Side-chain swaps in a minibinder modelled against a Rhizobiaceae acetyltransferase

The binder, a helical protein of 91 residues, covers a mixed surface on a GNAT family acetyltransferase from Rhizobiaceae. Strands and loops near the target's amino terminus meet the side of a helix there, presenting aromatic and aliphatic side chains interspersed with acidic ones. All structures and outcomes here are computed by a model, and none has been measured experimentally.

Target sequence: MPVRIVAGQDVAIAGWAGEQLGVQFQEPYTAFGFVDASGSLCGACVLNDYYPGGNVEITYVGPQSITRRIASFMARFCFEELQATRVTAKTKRSNVTVRRLLPKGGFAFEYTQKRYFGPRSGDDALVFVLFRENAGKWLRRPSN

Starting binder sequence: MKPSPEAQAKKQKLYRKLERLANQLGQLEQEGKGKDSPEYQAAEKEFKKEEKKLRRFLREGMGMTDEEIEEYFRRFDLLIIRKFKFLEEAQ

The binder's first helix runs past target Gly8, Asp10 and Glu27, while its third stretches from target Pro52 across Thr30 to Phe73. Each round makes several swaps in the parent, the best design so far, and is compared with it. Swaps always refer to the binder.

Round 1 puts isoleucine in place of Leu78 and methionine in place of Ile80, and scores below the parent. Ile78 retains the contacts with target Tyr50 and Pro52. Met80, however, leaves target Thr30 for Asp10, plausibly a poor partner for a nonpolar chain. Neither swap is kept.

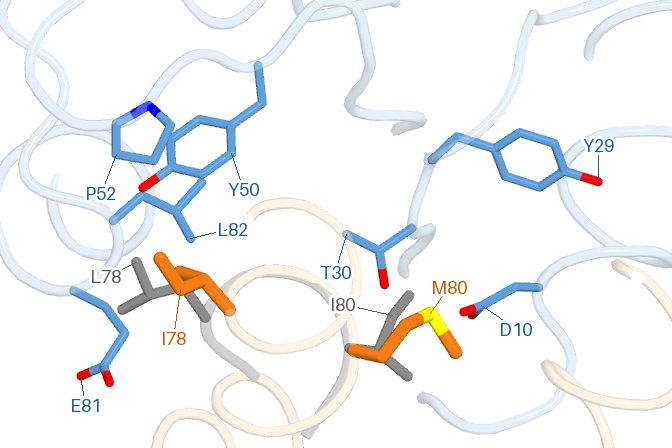
Isoleucine for Leu78 and methionine for Ile80 near target Asp10, Thr30, Tyr50 and Pro52, with old side chains gray, new ones orange and target residues blue. Here and below, any dashes link polar atoms that lie close in one sampled model; only those that persist from model to model count as bonds in the text.

Round 2 has glutamate in place of Arg16, leucine in place of Gln27, tyrosine in place of Glu44 and methionine in place of Arg82. Predicted affinity decreases, and the parent stays. Position 16 loses its salt bridge to target Glu27, though binder Lys11 forms another, and Met82 only grazes target Glu81, where arginine rested. Leu27 remains marginal beside target Gly8, and Tyr44 lies outside the interface.

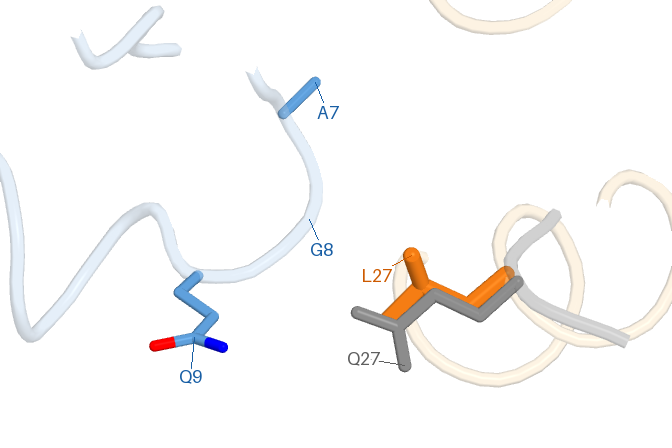
Leucine for Gln27 near target Ala7, Gly8 and Gln9.

Round 3, with valine in place of Ile80, tryptophan in place of Lys83, tyrosine in place of Phe84 and leucine in place of Phe86, is far less likely to bind, by the model, and is discarded. Tryptophan preserves lysine's contacts with target Ala7, Phe32 and Phe77, but loses the salt bridge to Asp10 and the hydrogen bond to Thr30. Val80 loosens from target Thr30, Tyr84 leaves Ala7 and Gly8, and Leu86 falls short of Glu81. Any of these losses could contribute.

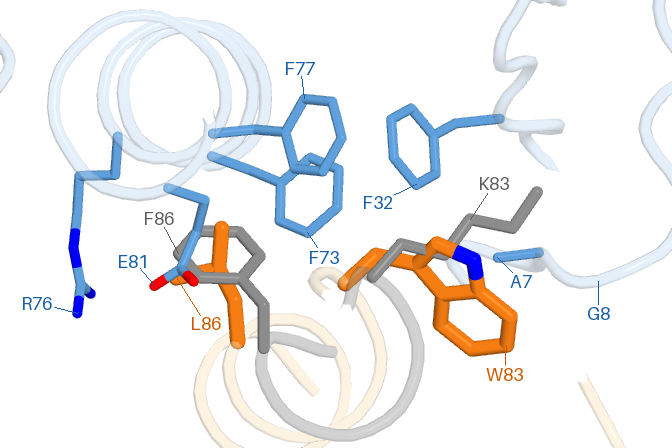
Tryptophan for Lys83 and leucine for Phe86 near target Phe32, Phe73, Phe77 and Glu81.

With proline in place of Asn23 and methionine in place of Leu87, round 4 is expected to be a much weaker binder and is dropped. Met87 extends leucine's reach to target Ala7 and Phe32. Proline gives up asparagine's hydrogen bond to the backbone of target Gly8 and, lacking an amide hydrogen, may also distort the first helix.

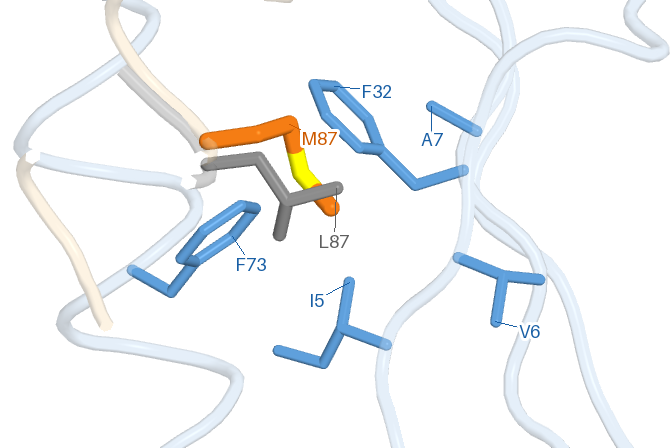
Methionine for Leu87 among target Ile5, Val6, Ala7, Phe32 and Phe73.

Round 5 places arginine at Gln12 and methionine at Arg82, and predicted affinity falls sharply. The old residues brushed target Glu27 and lay against target Glu81, respectively. The model cannot position the new design reliably, so no contacts explain the result. The parent stands.

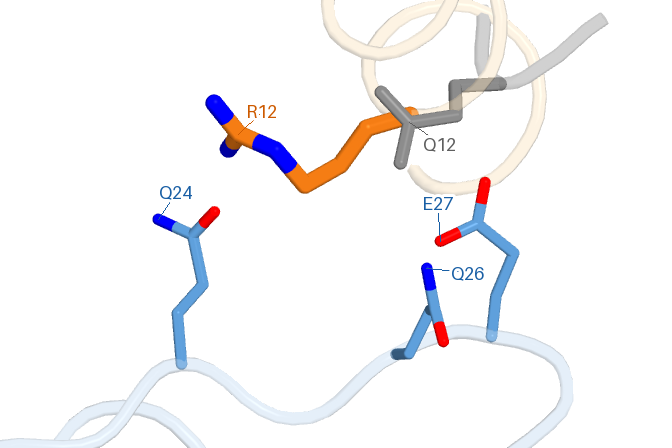
Arginine for Gln12 near target Gln24, Gln26 and Glu27.

Round 6 brings alanine in place of Glu71, glutamine in place of Arg75, phenylalanine in place of Leu78 and isoleucine in place of Leu87. It scores below the parent and is set aside. Gln75 gains a hydrogen bond to the backbone of target Tyr50, but positions 71, 75 and 78 all lose touch with target Pro52. Ile87 gains target Phe32 while losing Val6 and Phe73, perhaps because its branched shape fits differently.

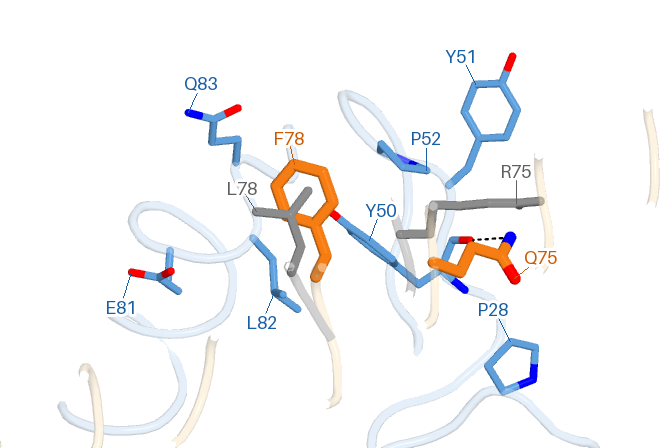
Phenylalanine for Leu78 and glutamine for Arg75 near target Tyr50, Pro52 and Leu82.

Histidine in place of Tyr15 and methionine in place of Leu79 make round 7 a weaker predicted binder, and neither is retained. Tyrosine covered target Glu27 and Pro28, whereas the smaller histidine only skims Pro28. Met79 keeps the backbone hydrogen bond to target Thr30 but also lets go of Pro28, suggesting that covering this nonpolar ring is useful.

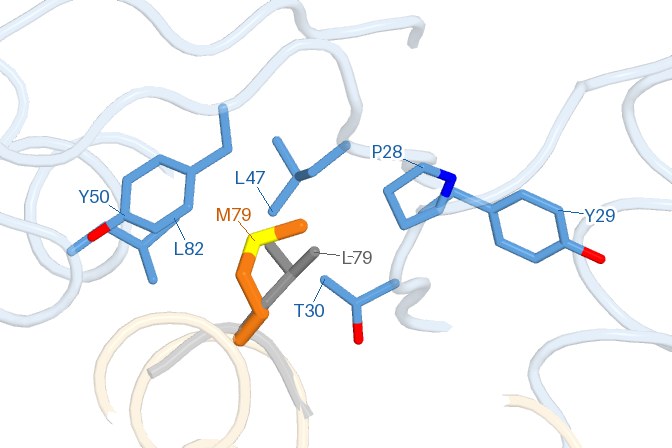
Methionine for Leu79 near target Pro28, Tyr29, Thr30, Tyr50 and Leu82.

Round 8 uses phenylalanine in place of Tyr15 and valine in place of Leu87, and scores far below the parent, which remains. Phe15 preserves the contacts with target Glu27 and Pro28. The shorter Val87 meets target Phe32 and Phe73 but no longer Ile5 or Val6, so an underfilled hydrophobic patch is the likelier cause.

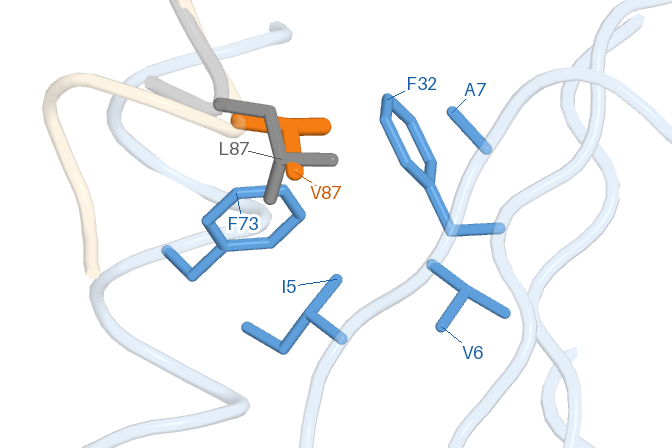
Valine for Leu87 among target Ile5, Val6, Phe32 and Phe73.

In round 9, asparagine in place of Arg16 and leucine in place of Arg75 lower predicted affinity and are dropped. Leu75 adds target Tyr50 to the existing Pro52 contact, but Asn16 forfeits the salt bridge to target Glu27, and no new one appears. Binder Tyr15 and Leu79 also slip off target Pro28.

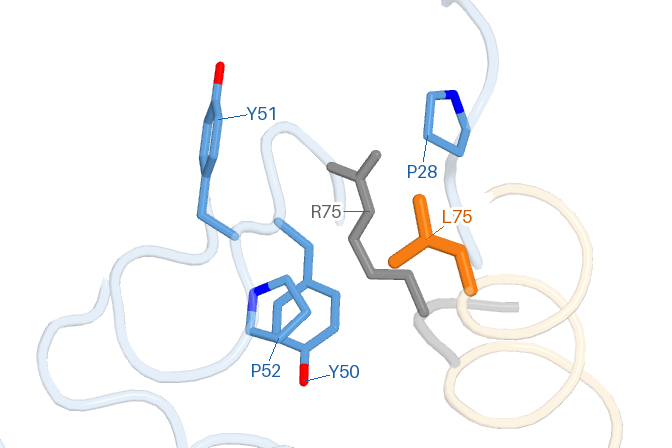
Leucine for Arg75 near target Tyr50 and Pro52.

Round 10, with valine in place of Arg16 and phenylalanine in place of Leu87, is less likely to bind, by the model, and is not kept. Val16 turns to target Val11, leaving binder Lys11 to pair with target Glu27. Phe87 spreads onto target Ala7 and Phe32, while binder Lys83 loses Ala7, possibly through crowding. Touching more of this patch does not ensure a better result.

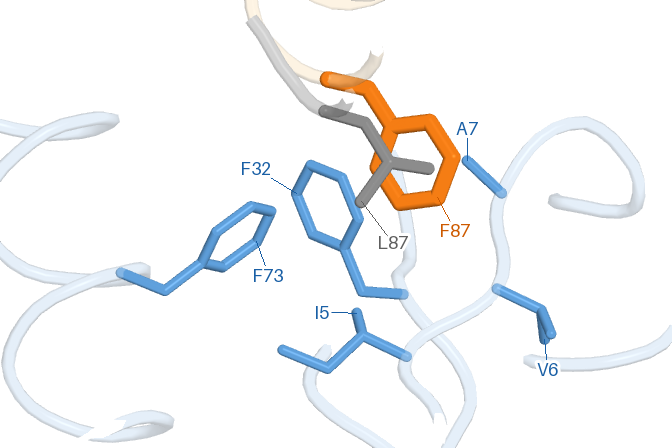
Phenylalanine for Leu87 among target Ile5, Val6, Ala7, Phe32 and Phe73.

Round 11 puts serine in place of Asn23 and tyrosine in place of Arg74. Predicted affinity increases, and this design becomes the parent. Serine stays against target Gly8 without asparagine's hydrogen bond. Tyr74 trades a hydrogen bond to target Gln83 for contact with Pro52, and aromatic rings often stack well on proline. Binder Lys83 also gains a hydrogen bond to the backbone of target Ala31. The shares of the two swaps cannot be separated.

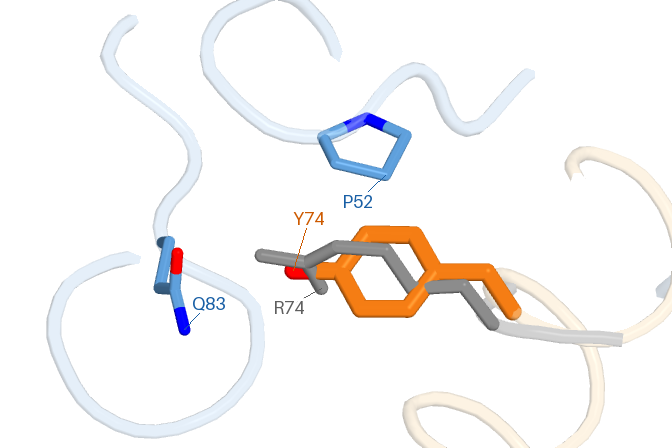
Tyrosine for Arg74 near target Pro52 and Gln83.

Round 12, with arginine in place of Gln12 and leucine in place of Gln27, scores above the parent and replaces it. Leu27 settles against target Gly8, which glutamine only brushed, and glycine's lack of a side chain may allow a close fit. Arg12 finds no lasting partner here. Both swaps appeared earlier in lower-scoring designs, so their value seems to depend on what accompanies them.

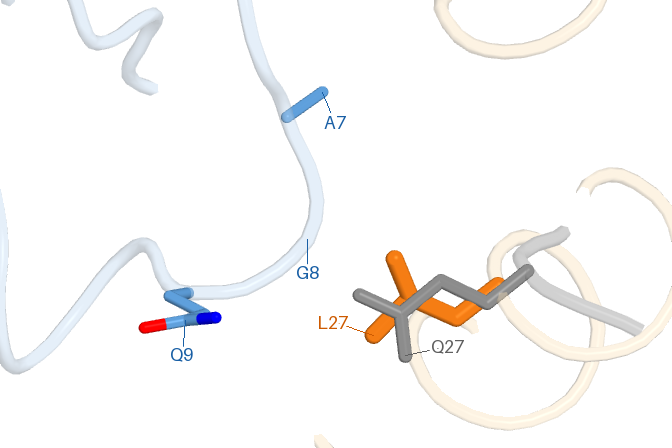
Leucine for Gln27 beside target Ala7, Gly8 and Gln9.

Histidine in place of Phe76 and valine in place of Ile80, in round 13, sharply decrease predicted affinity and are discarded. Val80 loses target Thr30, while His76 just reaches target Pro28. These small changes hardly explain so large a drop. Phe76 had no stable hold on the target and may instead support the binder's own fold.

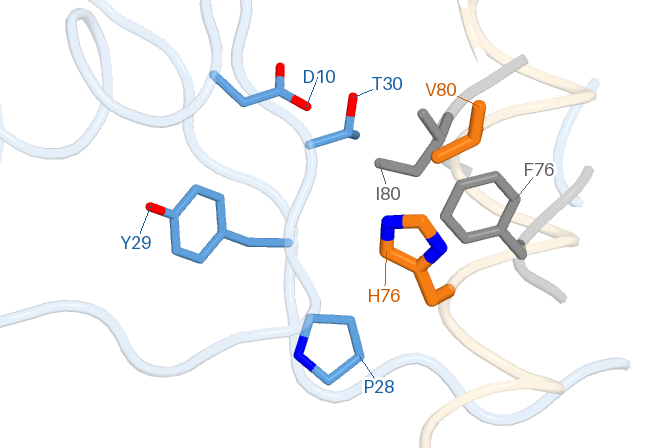
Valine for Ile80 and histidine for Phe76 near target Pro28 and Thr30.

Round 14 combines phenylalanine in place of Tyr15, glutamate in place of Arg16, asparagine in place of Glu19 and phenylalanine in place of Tyr72. It is expected to be a stronger binder and becomes the parent. Glu19 sat close to the like charge of target Asp10, whereas Asn19 hydrogen bonds to that aspartate and to the backbone of target Tyr29. Phe15 and Glu16 both reach Tyr29, the latter with a hydrogen bond, and Phe72 newly meets target Pro28. Binder Lys11 takes over the salt bridge to target Glu27. Relief of repulsion is an attractive explanation, although no swap is isolated.

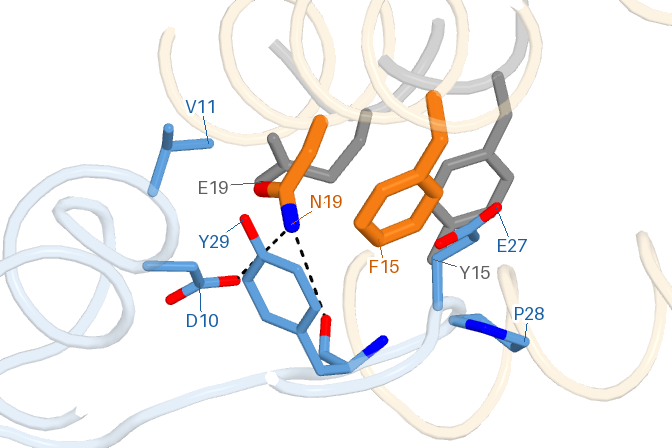
Phenylalanine for Tyr15 and asparagine for Glu19 near target Asp10, Val11, Glu27, Pro28 and Tyr29.

Round 15 has asparagine in place of Leu79 and glutamate in place of Gln91, and is far less likely to bind, by the model. Leucine nestled among target Pro28, Thr30, Tyr50 and Leu82. Polar Asn79 touches only Thr30 and loses the backbone hydrogen bond to it, which probably matters more than position 91 giving up a faint contact with target Ile5. The parent stays.

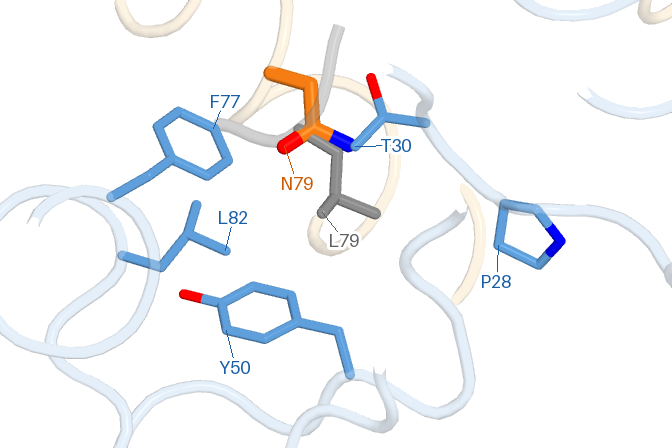
Asparagine for Leu79 among target Pro28, Thr30, Tyr50 and Leu82.

Round 16 introduces asparagine in place of Gln8, tyrosine in place of Phe15, isoleucine in place of Leu79 and alanine in place of Phe86. It scores far below the parent and is dropped. Ile79 gains target Leu47 but loses Pro28, Leu82 and the backbone bond to Thr30, while Ala86 cannot span to target Arg76 or Glu81. These losses apparently outweigh a new hydrogen bond from Tyr15 to the backbone of target Tyr29. Position 8 gives up only a glancing contact.

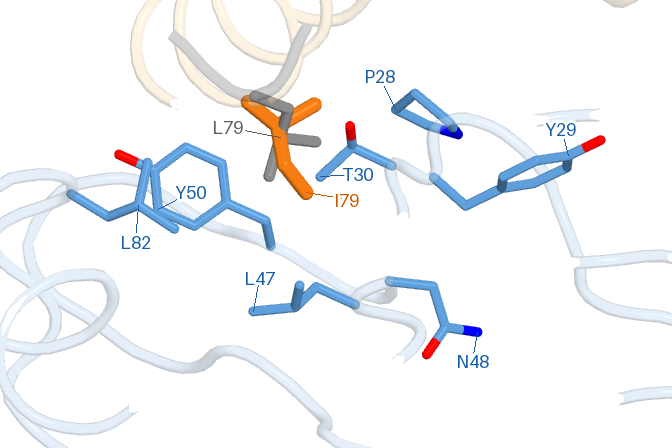
Isoleucine for Leu79 near target Pro28, Thr30, Leu47, Tyr50 and Leu82.

With phenylalanine in place of Arg75 and leucine in place of Gln91, round 17 is a much weaker predicted binder, and the parent holds. By now Arg75 lies along target Pro28, Tyr50 and Pro52 and hydrogen bonds to the Tyr50 backbone. Phenylalanine cannot make that bond and exchanges Pro52 for target Tyr29, perhaps also displacing binder Leu79 from Pro28. Leu91 drifts clear of the target.

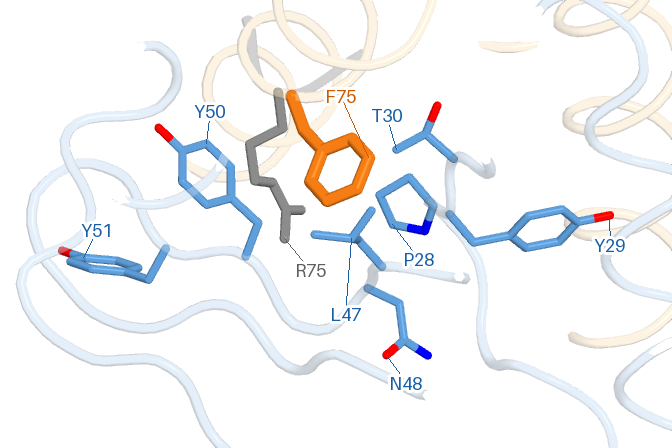
Phenylalanine for Arg75 near target Pro28, Tyr29 and Tyr50.

Round 18, with isoleucine in place of Met62 and tyrosine in place of Phe84, leaves predicted affinity essentially unchanged, so the parent is retained. Position 62 is outside the interface. Tyr84 keeps target Ala7 and Gly8 and adds a hydrogen bond to the Gly8 backbone, whose benefit may be offset by the cost of stripping water from the hydroxyl.

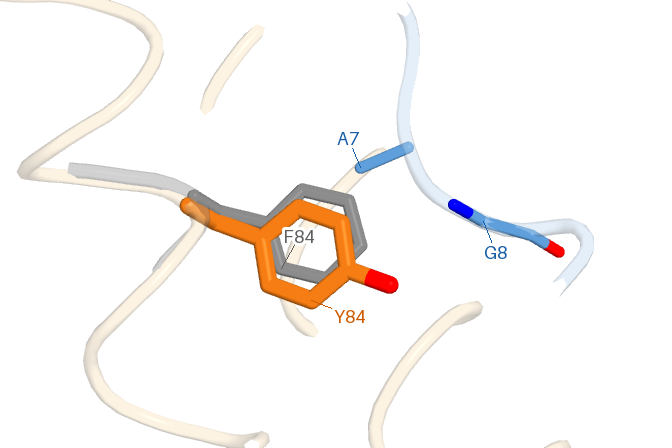
Tyrosine for Phe84 beside target Ala7 and Gly8.

Round 19 puts lysine in place of Arg12, valine in place of Glu16, phenylalanine in place of Arg20 and methionine in place of Phe72. Predicted affinity decreases, and the swaps are dropped. In this parent Arg12 forms a salt bridge with target Glu27, which Lys12 does not reproduce and binder Lys11 also loses. Val16 gives up target Tyr29, Phe20 leaves target Val11, and Met72 loosens from target Pro28, so the cost is probably shared.

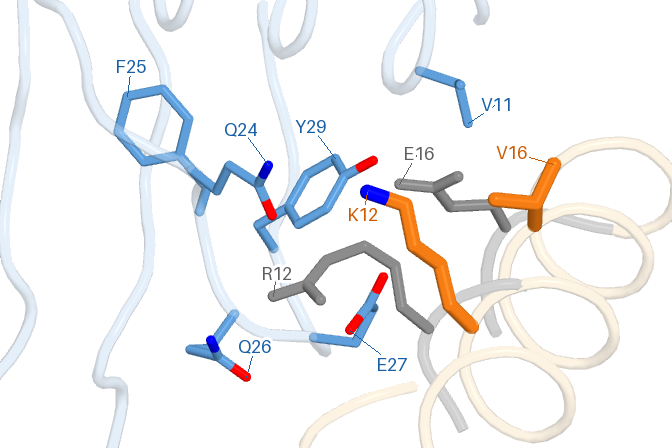
Lysine for Arg12 and valine for Glu16 near target Val11, Gln24, Glu27 and Tyr29.

The best design overall is that of round 14, which also carries the swaps of rounds 11 and 12. It scores far above the starting binder, and its interface is modelled with confidence.

Final binder sequence: MKPSPEAQAKKRKLFEKLNRLASQLGLLEQEGKGKDSPEYQAAEKEFKKEEKKLRRFLREGMGMTDEEIEEFFYRFDLLIIRKFKFLEEAQ

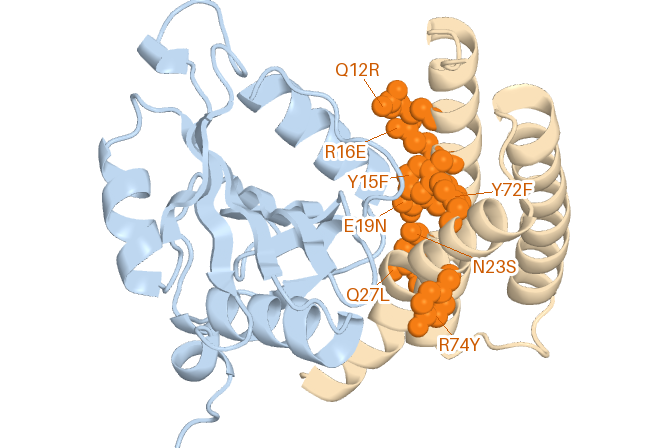
The final complex, with the target pale blue, the binder pale orange and side chains that differ from the start as orange spheres.

The predictions favor a third helix that presents well-fitted nonpolar side chains, although no swap was tested alone. Binder Leu79 sits among target Pro28, Thr30, Tyr50 and Leu82, while binder Phe86 and Leu87 cover the patch formed by target Ile5, Val6, Phe73 and Phe77. Every design altering these three positions scores lower. Binder Lys83 supplies both a nonpolar stem for target Phe32 and Phe77 and a charged tip for Asp10. The favored design also sets aromatic rings at binder positions 15, 72 and 74 against target Pro28 and Pro52, with binder Arg75 bonding to the backbone of target Tyr50.

Along the first helix, the predictions favor positive charge near target Glu27, from binder Lys11 and Arg12, and a neutral hydrogen bonding residue at binder position 19 beside target Asp10. Binder Glu16 engages target Tyr29, and binder Ser23, Leu27 and Phe84 lie against target Gly8. The features to avoid, by the model, are an acid facing target Asp10, proline within the first helix, smaller or polar replacements at the hydrophobic anchors, and aromatic bulk that sacrifices the polar bonds of binder Arg75 or Lys83.